The target is ribosome maturation factor RimM from Eubacteriales.

Target sequence: MLAPYLLIGEITRPQGIRGEVKLRHYTDDPSRFETLEQVFVEKDGGYAPLVITGCRVHKDDVFLSLQGVADRDGAEKLRGLKLYVDRANARELTEDEVFIADILGAKAFDTQGNPIGTLREVLTPGSVDVFVLDTPRGTLMVPALKTVLLDIDPAQGKIVMDETRLEEVGLYEDRNSDAVSPDV

Starting minibinder: QEFVRIEEPDEDDDMLEMIMKWIKSLMIFLMKLMEDDSSHDDDDAERYRRRIRIFLRKLMRLMRSQ

Modelled complex:
Amino acid sequence: MLAPYLLIGEITRPQGIRGEVKLRHYTDDPSRFETLEQVFVEKDGGYAPLVITGCRVHKDDVFLSLQGVADRDGAEKLRGLKLYVDRANARELTEDEVFIADILGAKAFDTQGNPIGTLREVLTPGSVDVFVLDTPRGTLMVPALKTVLLDIDPAQGKIVMDETRLEEVGLYEDRNSDAVSPDV
Amino acid sequence: QEFVRIEEPDEDDDMLEMIMKWIKSLMIFLMKLMEDDSSHDDDDAERYRRRIRIFLRKLMRLMRSQ
């Protein structure tokens, strides 16, 4: 199911005394913030715009100035605030890429249409990413490889996996594998 | 992270190499989680630490079977 807004960062702390904030960003290129005119925040069950009045990018650090935030006290109130973009300002994806927000909760099936589970989380360790699924047999971890993930349809919330490759490289977490036998 | 890339594996479908790439990816992830223990949310950090312990236990079992 396609998300209307995509998470790109989170305010971690104030910077200085004039209302600037430091971000933890989730982008592959922090200079994107230099061209954004606004970001969005969750408010009252929806999303509200937050206008960017300035941006500084220093190596991997992003600092924003925001409309209506002129001092450190104002910046401090924004600590922990998650920042989103609308889809018109989303990163352009290659054919091998998919937004994580669009596939969370997707249903996974094998090539014969048998259900496998539901995508709960994507782990991004910096090399091969990991799909984490909830299944009736427990938590299943799957590497994000084209030989395993045969099709991803974000609009329908559907993933097709090769059951043979999944048997070879998938890792099940046993729910009760550490259970201790009771004494008499 | 905003998106995930679905990788093409090497043309030679060597099962051992795929497993080693998989283990390397998990080890890098686990190292990053252990290194950044001062994350912004204690509940998130505790959830990740629990997962790290489970993953490490499974990796140790896999390494011993070799």

All structures and binding effects described here are computational predictions, not measurements.

## Candidate 1

I28->L + F55->P performs about as well in silico as the start, which remains the working design. In the binder's first helix, I28 only grazes target P125 and S127, and leucine makes no lasting contact. In the second helix, proline keeps the contact F55 has with target M141. Proline usually strains a helix, but no net cost shows here.

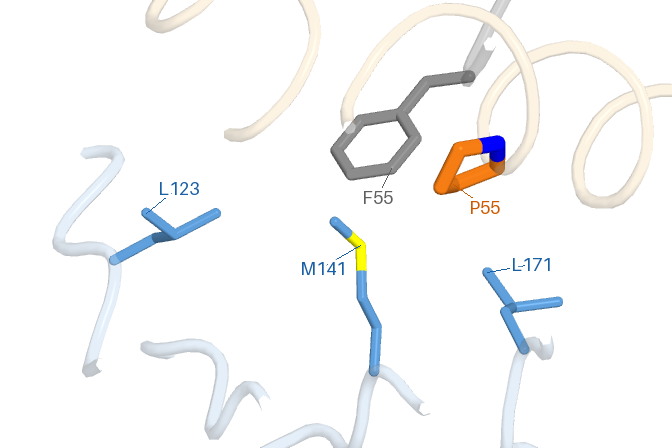
F55->P near target L123, M141 and L171, with the old side chain gray, the new one orange and target residues blue. Dashes in these pictures mark polar contacts in a single prediction; the text goes by what most predictions agree on, which may be fewer bonds.

## Candidate 2

E8->F + F29->M leaves predicted binding essentially unchanged and is dropped. Binder loop residue 8 still lies against target K146 and now touches D96. In the first helix, M29 keeps the phenylalanine's contacts with target L123 and P125 and adds V130, so either hydrophobic side chain seems to suit this patch.

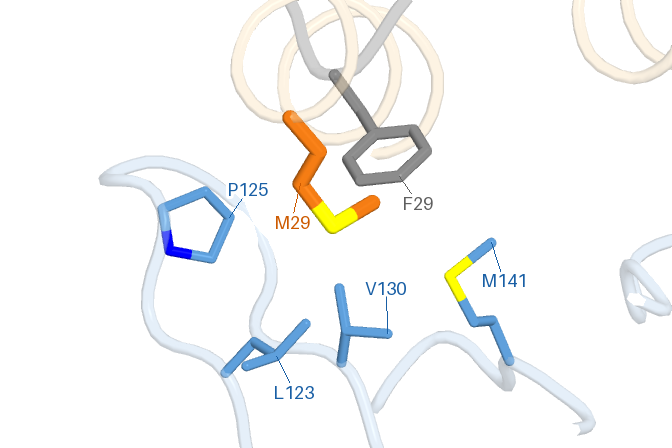
F29->M with target L123, P125, V130 and M141, the old binder overlaid on the new pose.

## Candidate 3

V4->A + R51->F outperforms the start in silico and becomes the working design. In the binder's short strand, A4 keeps the backbone hydrogen bond to target V98 and the contact with F131, but gives up I100, V122 and D129.

In the second helix, R51 forms a salt bridge with target E121 but sits near the like-charged R120. Phenylalanine instead packs against E121, L123, V132 and M141. Covering this mostly hydrophobic patch while removing a repulsion is a plausible source of the gain, though the edits are not tested separately.

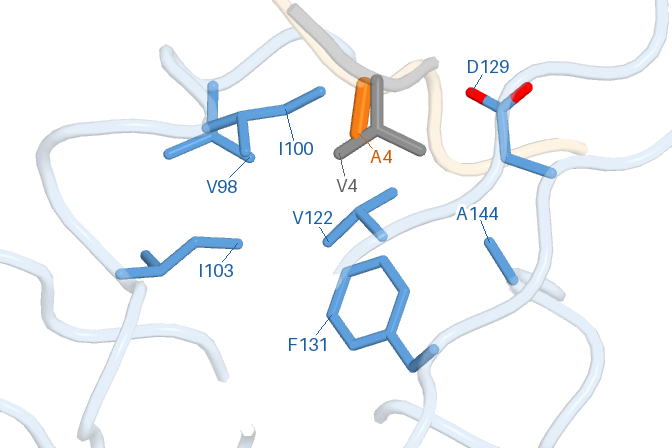
V4->A among target V98, I100, V122, D129, F131 and neighbors.

## Candidate 4

F3->M + R57->I is expected to hurt, so the working design stays. Binder strand residue F3 rests against target D28, R91, L93, E97 and F99, and methionine keeps all but D28. Binder position 57 has no stable target contact with either residue. That points tentatively to position 3, where a flat ring may fit better than a flexible chain.

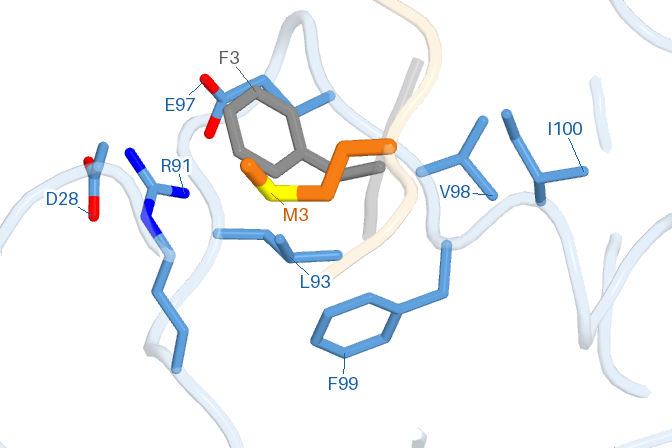
F3->M beside target D28, R91, L93, E97 and F99.

## Candidate 5

Q1->W + E8->I underperforms in silico and is set aside. The binder's first residue leaves target T124 for a broad surface including L6, I8, R32, R91 and F99, with backbone hydrogen bonds to L7 and Y26. Meanwhile, I8 still touches target K146 but cannot keep the salt bridge E8 makes in the working design. Either the relocated terminus or the lost charge could be responsible, and the added contact area brings no net benefit.

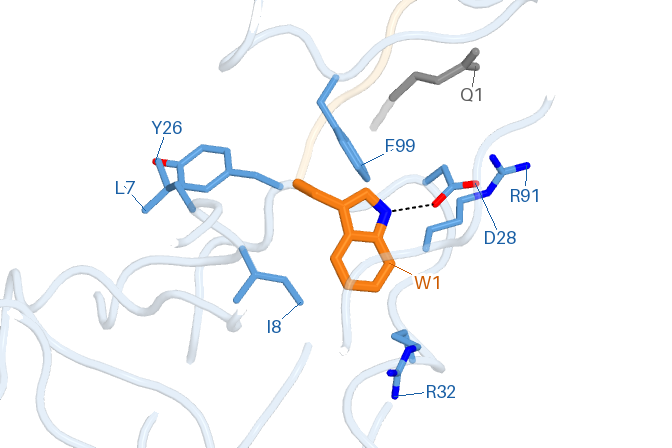
Q1->W near target L7, I8, Y26, R32, R91 and F99, the old binder overlaid on the new pose.

## Candidate 6

With E2->P, predicted binding holds level, and the edit is not kept. Binder E2 makes backbone hydrogen bonds to target Y26 and I100 and a salt bridge to R32. Proline, lacking both charge and a backbone NH, retains the bond to I100 and simply packs against Y26. Binder Q1 picks up backbone bonds to target L7 and Y26, which may compensate.

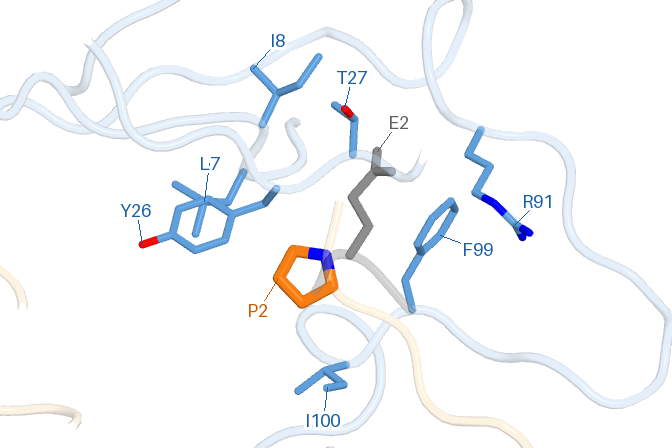
E2->P near target L7, Y26, F99 and I100.

## Candidate 7

W22->L is expected neither to help nor to hurt, and tryptophan stays. From the binder's first helix, W22 packs against target V130, P143 and L171 and hydrogen-bonds to the V128 backbone. Leucine keeps V130 and P143, while binder S25 takes up a bond to V128. A smaller hydrophobic residue apparently suffices.

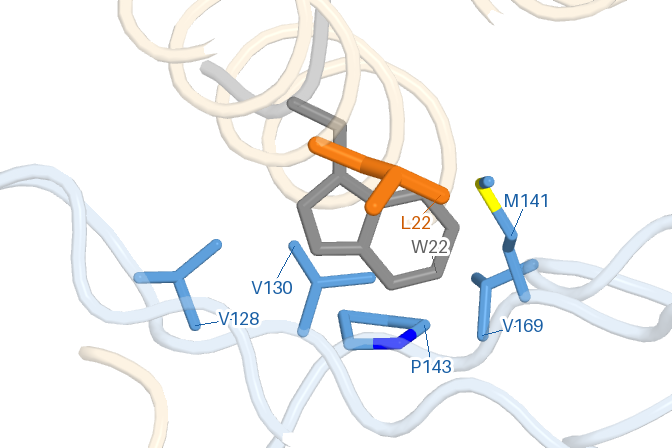
W22->L with target V128, V130, M141, P143 and V169, the old binder overlaid on the new pose.

## Candidate 8

S25->P makes no appreciable difference in silico and is not carried forward. This first-helix position trades target P125 for S127. Binder L26 gains target V130 and F29 gains L123, while M15 loses V169 and E8 loses its salt bridge to K146. These changes may roughly cancel.

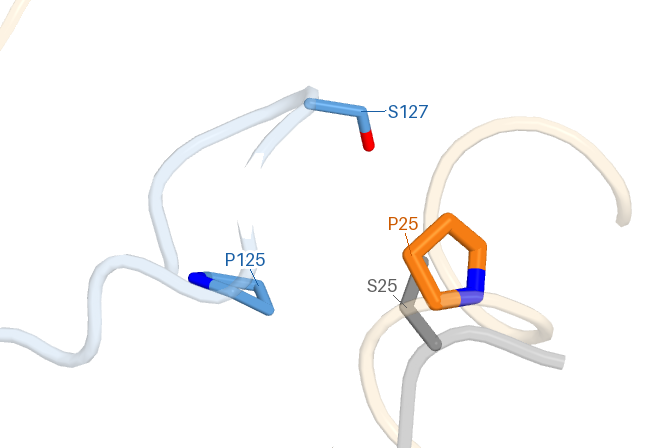
S25->P beside target P125 and S127, the old binder overlaid on the new pose.

## Candidate 9

A4->M is predicted to bind about as tightly as the working design, which keeps its alanine. Methionine preserves the backbone bond to target V98 and reaches I100, V122 and D129, much as the original valine does. Since refilling this space gains nothing, backbone pairing seems to matter more here than side-chain size.

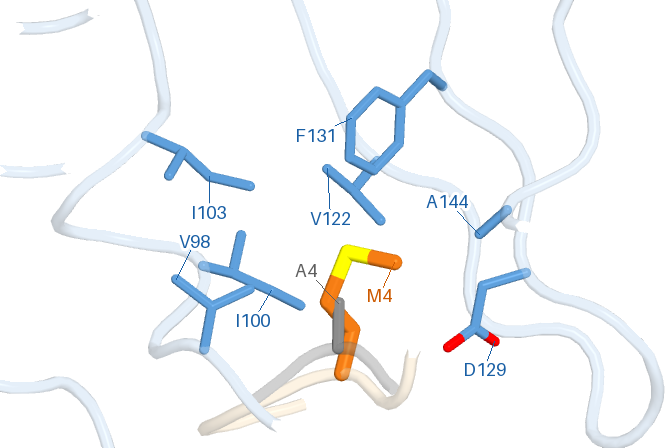
A4->M among target V98, I100, V122, D129, F131 and neighbors.

## Candidate 10

E7->S outperforms the working design by a wide margin in silico and replaces it. Both residues, in the loop after the binder's strand, make the same backbone hydrogen bonds to target A144 and K146. Elsewhere, binder M18 gains target V128 and W22 gains P125. The contacts at position 7 do not explain so large an effect. Perhaps a small, uncharged side chain lets the loop and first helix settle more closely.

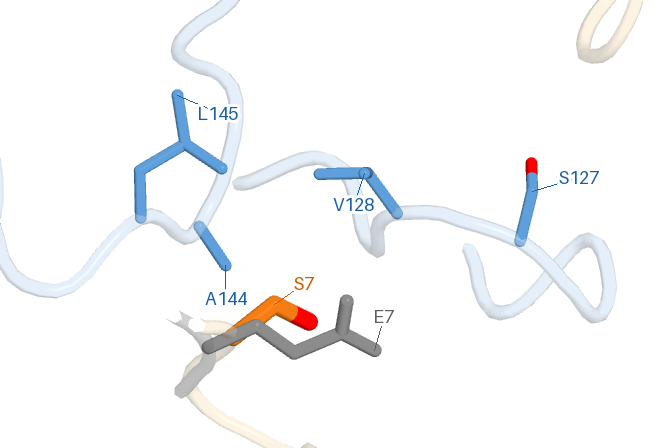
E7->S near target S127, V128, A144 and L145.

## Candidate 11

F3->I + R47->V is predicted to bind much more weakly and is discarded. Like methionine, isoleucine at binder position 3 loses target D28, although F3 also loses that contact in candidate 6 at no net cost. In the second helix, R47 packs against target E121 and forms a salt bridge with it, whereas valine hardly reaches it. Binder F51 also loses E121, and F55 loses L123. Both edits could contribute.

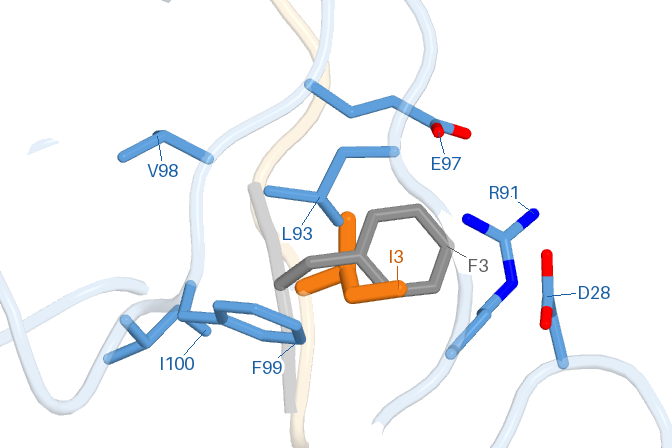
F3->I beside target D28, R91, L93, E97 and F99.

## Candidate 12

R5->L + I6->N is expected to hurt badly, and the working design stands. Binder R5 forms a salt bridge with target E97 and a backbone hydrogen bond to D129. I6 bonds to the D96 backbone and nestles among target F131, A144, L145, K146, L149 and I152.

The edited binder cannot be placed on the target with confidence, so its contacts are unknown. Removing a charge pair and offering a polar amide to a hydrophobic pocket could each undermine this anchor.

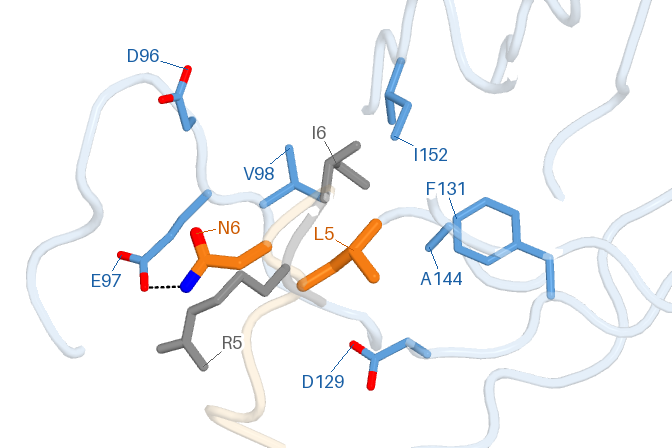
R5->L + I6->N with target D96, E97, D129, F131, A144 and I152.

## Candidate 13

R47->W underperforms heavily in silico and is not retained. The salt bridge to target E121 disappears, and tryptophan moves onto L123, V132 and M141, the patch binder F51 covers in the working design. The pose shifts, with binder I6 losing target L149 and M15 losing V169 and L171. Together with candidate 11, this suggests that arginine's pairing with E121 helps position the second helix.

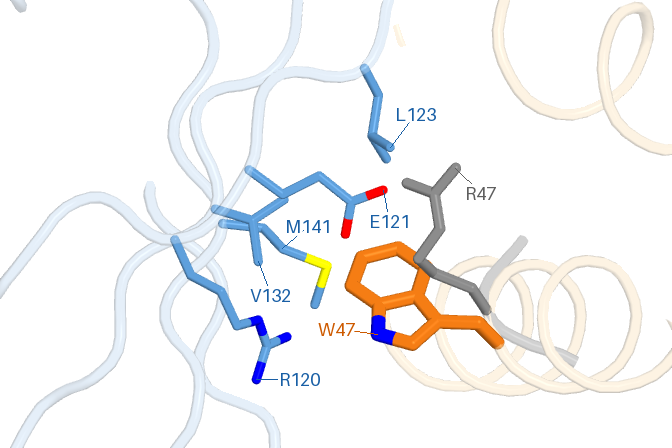
R47->W with target R120, E121, L123, V132 and M141, the old binder overlaid on the new pose.

## Candidate 14

E2->N + L62->K is predicted to bind more tightly and becomes the working design. Binder N2 keeps the backbone bonds to target Y26 and I100 and the contact with F99. It gives up the R32 salt bridge, but escapes the like-charged D28 and adds a hydrogen bond to the L7 backbone. Proline also removes the charge without a gain, so that new bond may matter.

Binder position 62 has no lasting target contact either way, though an indirect effect is possible. Binder D44 also gains a salt bridge to target R24.

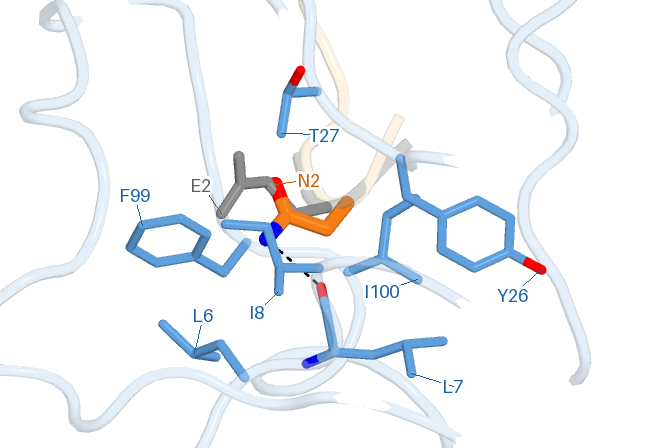
E2->N near target L7, Y26, F99 and I100.

## Candidate 15

With F51->W, predicted binding is far weaker, so phenylalanine stays. Tryptophan still covers target L123, V132 and M141 but loses E121, and binder R47 stops packing against E121 too. Binder W22 also loses target P125. The larger ring may crowd the site and disturb the neighboring arginine.

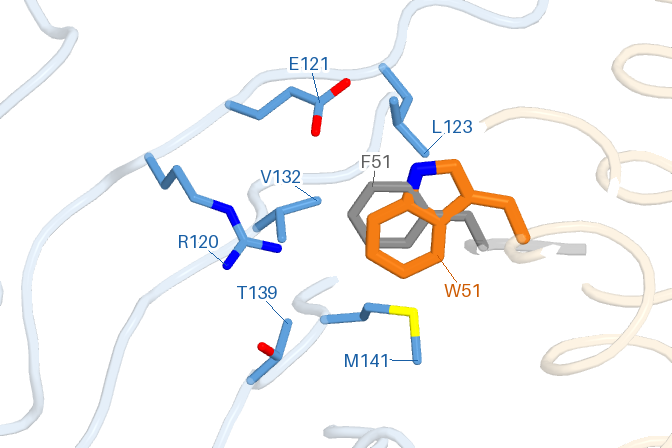
F51->W with target E121, L123, V132, M141 and neighbors.

## What the target wants

The best design is candidate 14, carrying E2->N + V4->A + E7->S + R51->F + L62->K. It is predicted to bind much more tightly than the start, with a confidently modelled interface.

Final sequence: QNFARISEPDEDDDMLEMIMKWIKSLMIFLMKLMEDDSSHDDDDAERYRRFIRIFLRKLMRKMRSQ

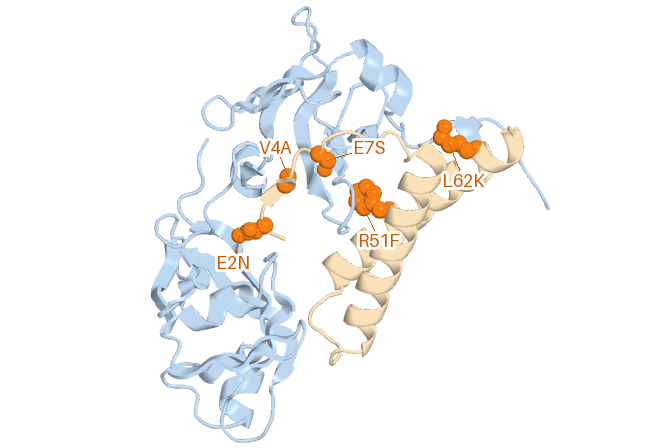
The final complex, with the target pale blue, the binder pale orange and side chains that differ from the start as orange spheres.

The predictions favor an extended binder N-terminus whose backbone pairs with target Y26, I100, V98, D96, A144 and K146. Along it, they favor asparagine at 2, phenylalanine at 3, arginine at 5 facing target E97, and isoleucine at 6 in the hydrophobic pocket, although these preferences come from paired edits. Position 4 accepts small or larger nonpolar residues, and serine in place of glutamate at 7 has the clearest individual support.

The binder's first helix is more forgiving, with hydrophobic alternatives tolerated at 22 and 29. On the second, the predictions favor R47 paired with target E121, beside F51 covering L123, V132 and M141. They argue against tryptophan at either position, against replacing R5 and I6 together, and against adding bulk merely to touch more of the target.